# Designing a minibinder against sorting nexin 10

The target is sorting nexin 10: MLLQEFVTVLVRDPRIQKEDFWHSYIDYEVFVHTDSMCFTRKTSCVRRRFREFVWLRQRLQSNAALIQLPELPSKTPLFNINNPSHVEHRRQGLQEFLEKILQDALLLSDSRLHLFLQTQLSPEDMEACVSGHTKYSVFDAIHQFASLNRRFPIEQKERKKGEN

The starting binder is: MKKLFTEEEFKELRRLFKKLKIKDSDYFFDNLLFQNKAYREYGIPISKPFIEAYEQLKKLAKK

This is the structural model for those sequences.
Amino acid sequence: MLLQEFVTVLVRDPRIQKEDFWHSYIDYEVFVHTDSMCFTRKTSCVRRRFREFVWLRQRLQSNAALIQLPELPSKTPLFNINNPSHVEHRRQGLQEFLEKILQDALLLSDSRLHLFLQTQLSPEDMEACVSGHTKYSVFDAIHQFASLNRRFPIEQKERKKGEN
Amino acid sequence: MKKLFTEEEFKELRRLFKKLKIKDSDYFFDNLLFQNKAYREYGIPISKPFIEAYEQLKKLAKK
């Protein structure tokens, strides 16, 4: 009898965000749901912008030079951030990119992939973690976010010292 | 069905990662150690992707 693990990844819920007063970008929810023991969390939900996907692909290729990676959707900036057709096309391409990545067993060993999918760390912080420049391991980083101790859940940022 | 990775297999995996110049290996080994522990405590065998990754690494290293 073959035991079949499942891994579901969705790139969804594009939202326009403000980078600063004059600049906006789109980020996407990256949702993972899985029963695979390759993943630290069975469910995770983070937000990522297109530039972070570009960073991920570059780092995955640098770490596994002998593997051919799937392509990202066009890098051409969205001409009109309010054009739903362009946003949806990019969203779909990003989902397909991750779906193909998750089909490769060796890519599933890559630390940056797991940090990207299951933590809200920036690329800079993910690099620090992988390079050993933090006090925590990759595995610890994912657990820290997944199991945020009770002192952090209130870091909805007005109850850092909440009553409970 | 593979129950766990032995110390010899861990040493071989580290050798393969080094030979192939794959520098980022901490998550792989931390997770694999966790899965060995899950086998010892609960009888849960190693997840298929780790077995497949091991085979891929061996194949790549023969080039």
């Amino acid at each position: 009898m073959l035991l079949q693990e499942f891994v579901t990844v969705l790139v969804r819920d594009p939202r326009i965000q403000k980078e600063d007063f004059w600049h906006s970008y789109i980020d996407y929810e990256v949702f993972v749901h899985t029963d695979s023991m390759c993943f630290t969390r069975k469910t995770s939900c983070v937000r990522r912008r297109f530039r972070e996907f570009v960073w991920l692909r570059q780092r995955l290729q640098s770490n596994a030079a002998l593997i051919q990676l799937p392509e990202l959707p066009s890098k051409t900036p969205l001409f009109n951030i309010n054009n739903p057709s362009h946003v949806e096309h990019r969203r779909q391409g990003l989902q397909e990119f991750l779906e193909k990545i998750l089909q490769d067993a060796l890519l599933l060993s890559d630390s940056r992939l797991h940090l990207f999918l299951q933590t809200q760390l920036s690329p800079e912080d993910m690099e620090a973690c992988v390079s050993g420049h933090t006090k925590y391991s990759v595995f610890d980083a994912i657990h820290q976010f997944a199991s945020l101790n009770r002192r952090f859940p209130i870091e909805q940022k007005e109850r850092k010292k909440g009553e409970n | 069905m593979k129950k766990l990775f032995t110390e010899e297999e861990f040493k071989e995996l580290r050798r393969l990662f080094k030979k192939l110049k794959i520098k980022d290996s901490d998550y792989f080994f931390d997770n694999l150690l966790f899965q060995n522990k899950a086998y010892r405590e609960y009888g849960i065998p190693i997840s298929k992707p780790f077995i497949e990754a091991y085979e891929q690494l061996k194949k790549l290293a023969k080039k």

All structures and effects on binding described here come from computer prediction, not from laboratory tests.

## K23->L

Is K23->L worth synthesizing for tighter binding? Probably not; predicted binding looks unchanged. In this binder loop, lysine only grazes target N63. The leucine variant hydrogen-bonds to N63 through its backbone, while binder D30 loses contact with target F139. The starting binder remains the parent, the best design so far.

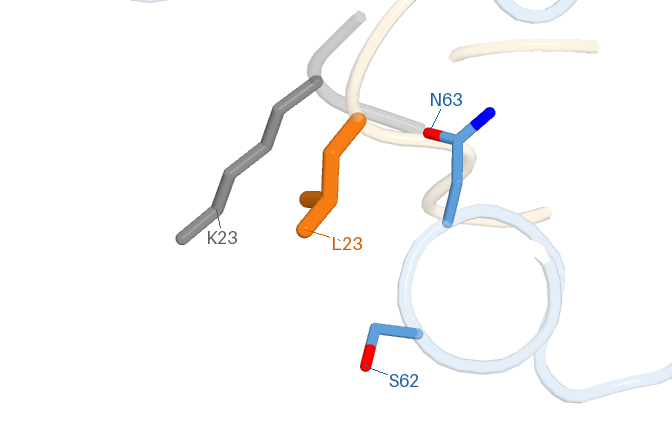
K23->L near target S62 and N63, with the old side chain gray, the new one orange and target residues blue. These views use one predicted model apiece and draw its polar contacts as dashes; some don't hold up in repeat predictions, and the text doesn't count them.

## P49->I

Is binding worse or better with P49->I? Better, the model predicts. Proline in the binder's third helix rests against target C38 and L108. Isoleucine keeps both and also reaches A105, probably filling this nonpolar patch more fully. This design becomes the parent.

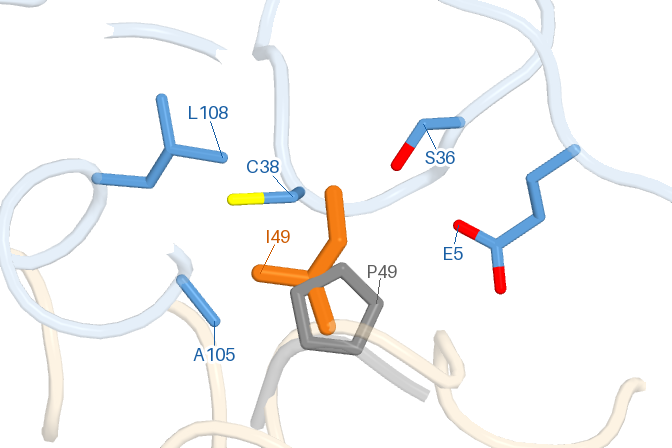
P49->I with target C38, A105 and L108.

## E52->D

How does E52->D affect affinity? It has no discernible predicted effect. Glutamate in the binder's third helix lies against target A105, which the shorter aspartate hardly reaches. That contact seems to matter little, and the parent stays.

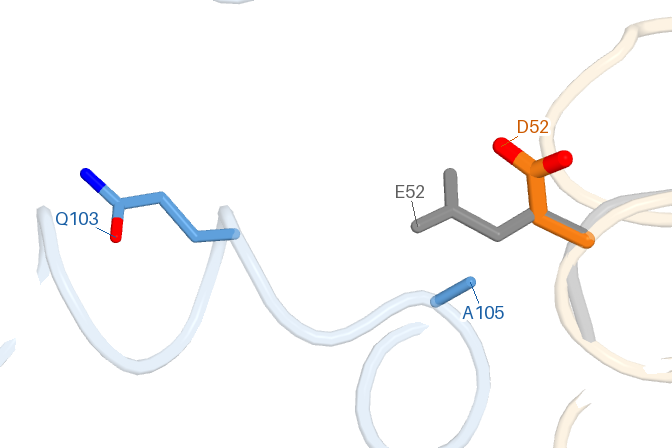
E52->D beside target Q103 and A105.

## K23->L + K48->E

Does K23->L + K48->E raise binding? It is predicted to. Binder residues 23 and 48 keep their backbone hydrogen bonds to target N63 and E5, although 48 loses its bond to the backbone of target L3. Binder Y27 and N31 gain bonds to the backbone of target T40 and M37, respectively, while binder D30 leaves target F139.

K23->L alone was neutral earlier, but K48->E is never tested alone, so the gain belongs to the pair. Both changes enter the parent.

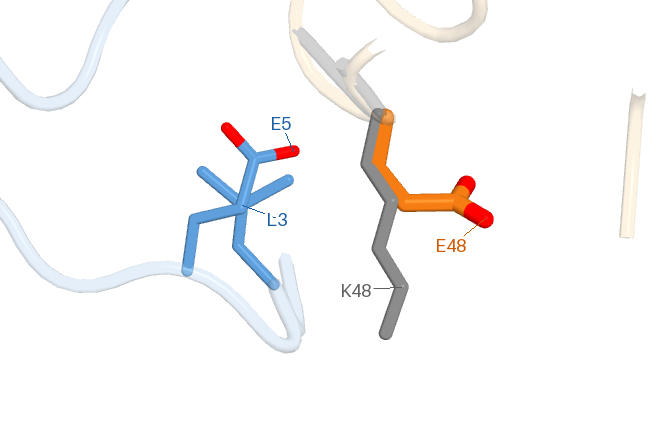
K48->E beside target L3 and E5.

## F28->Q

What happens to binding with F28->Q? It is predicted to fall sharply. Phenylalanine in the binder's second helix sits against target S109, and with glutamine the model finds no reliable bound arrangement. The large nonpolar ring may support both the interface and the binder's own fold. The parent keeps F28.

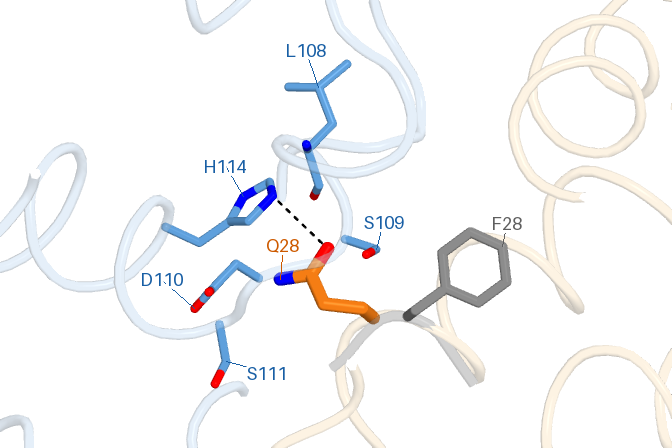
F28->Q near target L108, S109 and S111.

## Q35->H

Is Q35->H worth making for tighter binding? No, it is predicted to bind far worse. Glutamine in the binder's second helix touches target M37, as does histidine, which adds a hydrogen bond to that residue's backbone. However, binder D24 and Y27 lose contacts with target S111, and Y27 loses its bond to the target's T40 backbone. The ring may unsettle the wider fit, and the change is dropped.

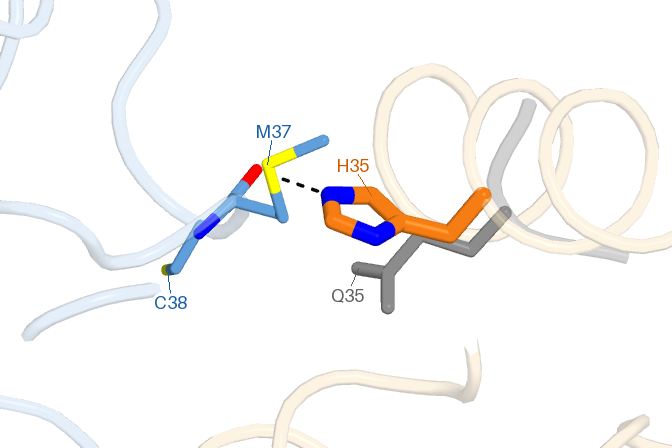
Q35->H beside target M37 and C38.

## Q35->M

Is binding worse or better with Q35->M? Much worse, by prediction. Methionine still touches target M37, but binder N31 loses its bond to the M37 backbone and binder D24 no longer packs against target S111. A long nonpolar side chain seems a poor match beside these polar backbone groups. The parent stands.

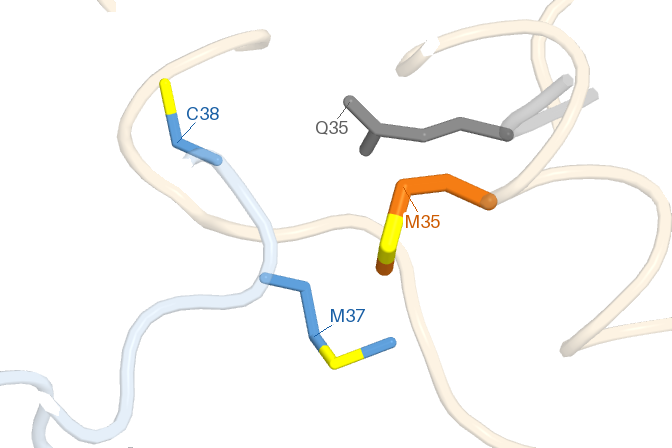
Q35->M beside target M37 and C38.

## Q35->N

What does Q35->N do to affinity? Predicted affinity increases. Asparagine keeps the contact with target M37 and hydrogen-bonds to its backbone. Binder I44 now meets M37, and binder S47 meets both M37 and C38, although Y27 loses bonds to target T40 and S111, and N31 its bond to M37.

Histidine also bonds to the M37 backbone, so that bond alone cannot explain the gain. The shorter amide probably lets neighboring residues settle closer. This design becomes the parent.

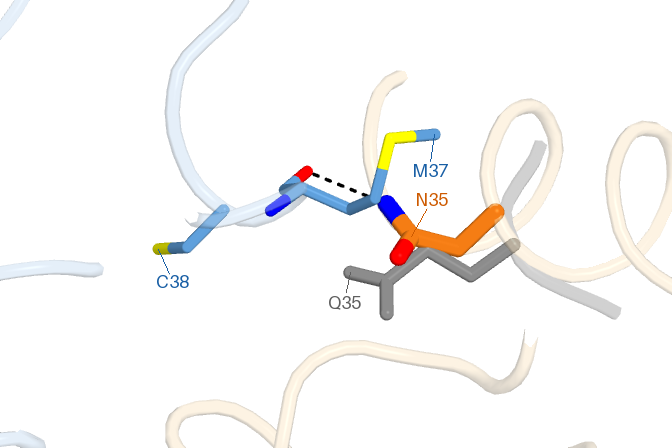
Q35->N beside target M37 and C38.

## N35->F

Does N35->F raise binding? No, it lowers predicted binding greatly. Phenylalanine cannot make asparagine's side-chain hydrogen bond to target M37, and no convincing complex emerges. Together with histidine and methionine, this suggests that binder position 35 favors something small and polar. N35 stays.

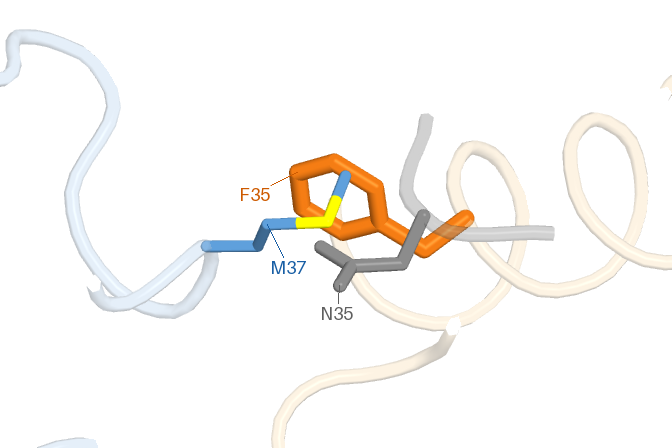
N35->F beside target M37.

## L23->F + E48->R

What happens to binding with L23->F + E48->R? It is expected to stay put. Both binder positions keep their backbone bonds, to target N63 and E5 respectively, and arginine removes the like-charge pairing with E5. Binder F17 gains contact with target S109, while binder E52 leaves target A105. Backbone bonding may explain why such different side chains are tolerated, though the two changes could offset each other. Neither is kept.

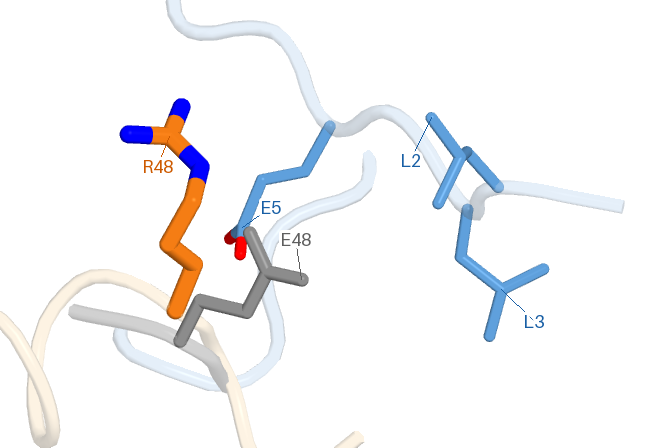
E48->R near target L2, L3 and E5.

## F28->S

Is F28->S worth synthesizing for tighter binding? No, it is predicted to bind much more weakly. Serine removes the binder ring that covers target S109, and the model cannot place the binder with confidence. Two polar replacements now point to a need for nonpolar bulk here. The parent is unchanged.

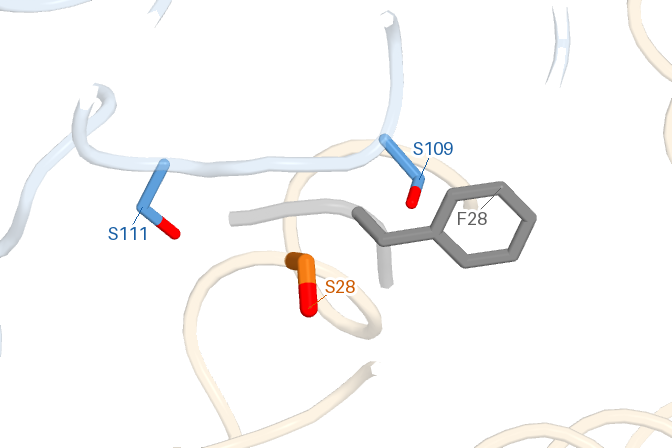
F28->S, overlaid on the parent's pose, near target S109 and S111.

## D24->E + Q56->R

Is binding worse or better with D24->E + Q56->R? Far worse in the prediction, which yields no dependable pose. In the parent, the binder's loop residue D24 hydrogen-bonds to target N63 and S111, while Q56 in the third helix only brushes target D104, A105 and L106. A longer acid could disrupt the bonds at 24, but arginine may also contribute. Both changes are discarded.

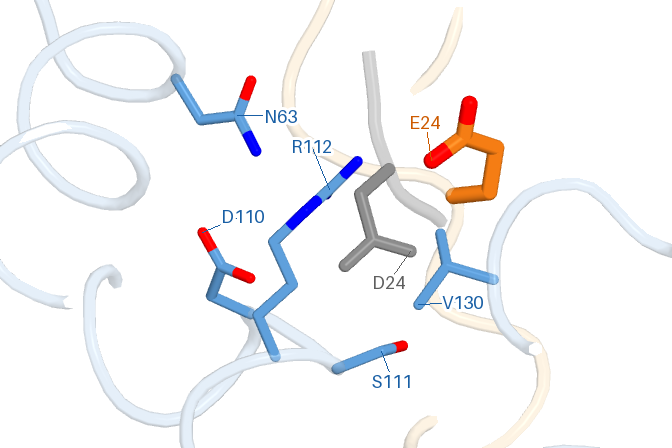
D24->E among target N63, D110, S111 and R112.

## M1->L + I49->V

How does M1->L + I49->V affect affinity? Predicted affinity is about the same. Neither residue at binder position 1 holds a steady target contact. Valine touches target C38, A105 and L108 just as isoleucine does, suggesting that either branched side chain serves. Binder D30 and Q56 gain contacts with target F139 and L106, respectively, without evident benefit. The parent stays.

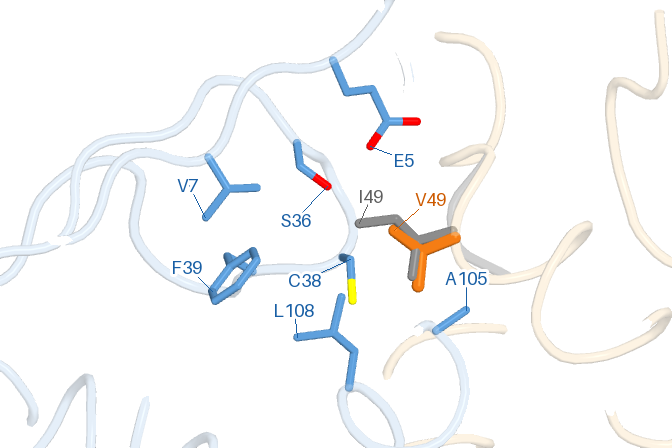
I49->V with target C38, A105 and L108.

## I22->E

Does I22->E raise binding? No, predicted binding drops steeply, with no trustworthy placement of the binder. Isoleucine in this binder loop lies against target L106. Glutamate would put a charge against that nonpolar side chain, probably at a cost in lost hydration. I22 is retained.

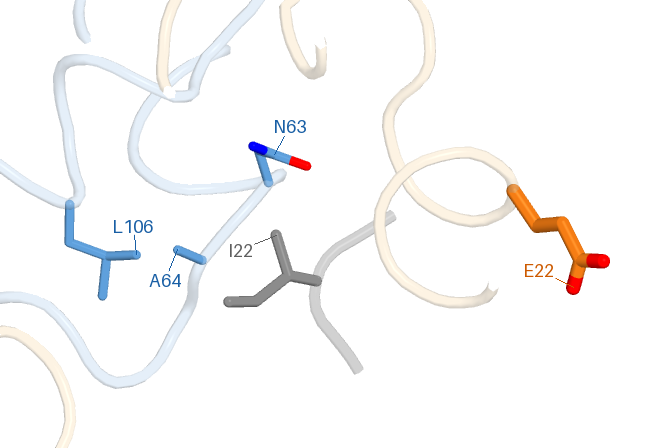
I22->E, overlaid on the parent's pose, near target N63, A64 and L106.

## S47->R

What happens to binding with S47->R? It is predicted to go down a long way, and no clear complex forms in the model. This binder loop serine hydrogen-bonds to target E5 and S36 and nestles against M37 and C38. Arginine could in principle pair with E5, but is probably too large for the space. The parent keeps serine.

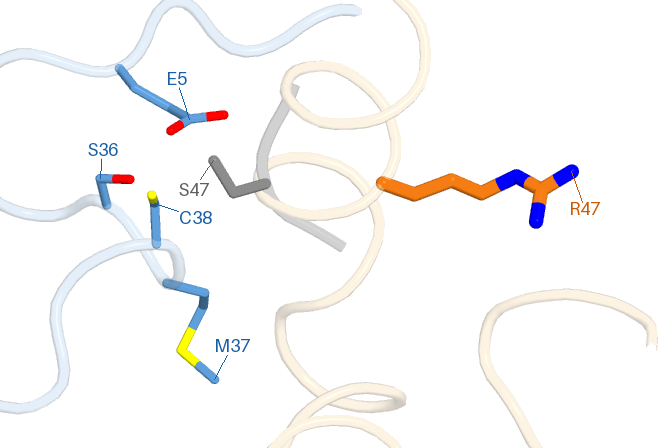
S47->R, overlaid on the parent's pose, with target E5, S36, M37 and C38.

## F50->Y

Is F50->Y worth making for tighter binding? Yes, it is predicted to bind better. Both rings, in the binder's third helix, rest on target C38, and the added hydroxyl shows no bond to the target. Elsewhere, binder F17 gains contact with target S109, and binder D24 trades earlier bonds to target N63 and S111 for bonds from its own backbone to S111. The local contacts do not explain the gain. This design becomes the parent.

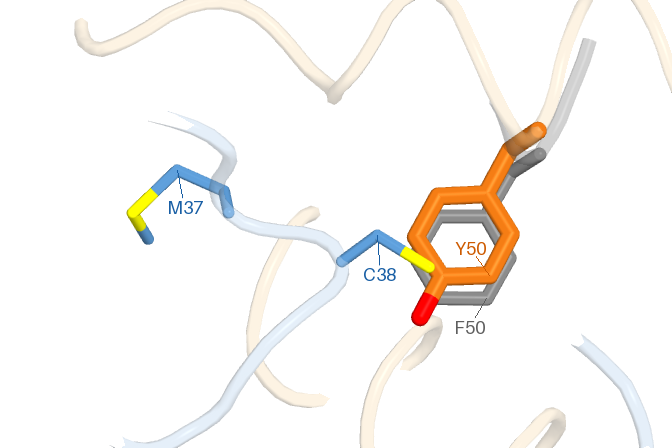
F50->Y beside target M37 and C38.

## I49->P

Is binding worse or better with I49->P? Much worse, the model predicts. Proline keeps target C38 and L108 but loses A105, mirroring the earlier change at this position. Binder Y50 gains a bond to the target's M37 backbone, but binder L20, D26 and Y27 lose contacts with target L66, S111 and C38, respectively. Reaching A105 again appears to matter, and I49 stays.

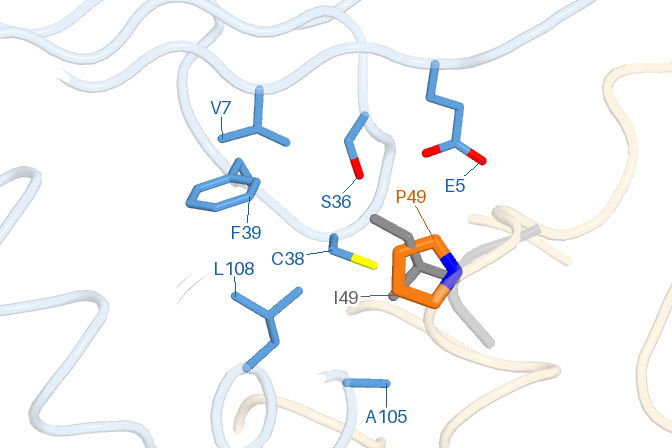
I49->P with target C38, A105 and L108.

## What the predictions favor

The best design carries K23->L + Q35->N + K48->E + P49->I + F50->Y. It has a confidently modelled interface and is predicted to bind far better than the starting binder.

Its sequence is: MKKLFTEEEFKELRRLFKKLKILDSDYFFDNLLFNNKAYREYGIPISEIYIEAYEQLKKLAKK

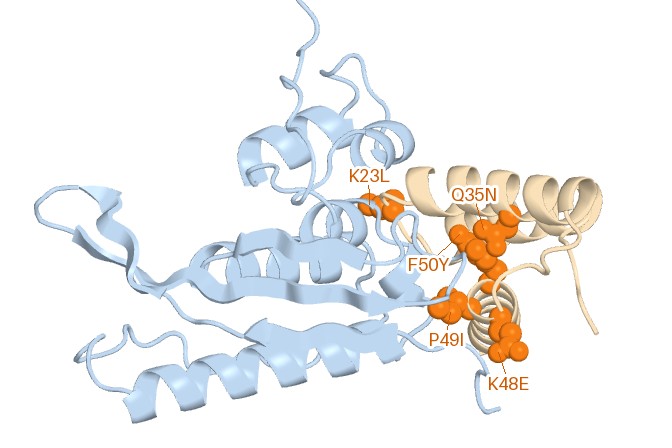
The final complex, with the target pale blue, the binder pale orange and side chains that differ from the start as orange spheres.

Around target M37 and C38, the predictions favor compact polar binder residues, asparagine at 35 and serine at 47, with tyrosine at 50. Binder position 49 suits isoleucine or valine, spanning target C38, A105 and L108. Nonpolar bulk is favored at binder 28, against target S109, and at 22, near target L106.

Binder D24 bonds to target N63, S111 and R112, while binder Y27, never varied, bonds to target C38, T40 and S111 and packs against H114, V138, F139 and I142. Both look worth preserving. Binder positions 1, 23, 48 and 52 appear more tolerant.

The predictions argue against small or polar replacements at binder 28, an acid at 22, rings or methionine at 35, arginine at 47, proline at 49, and the combination D24->E + Q56->R.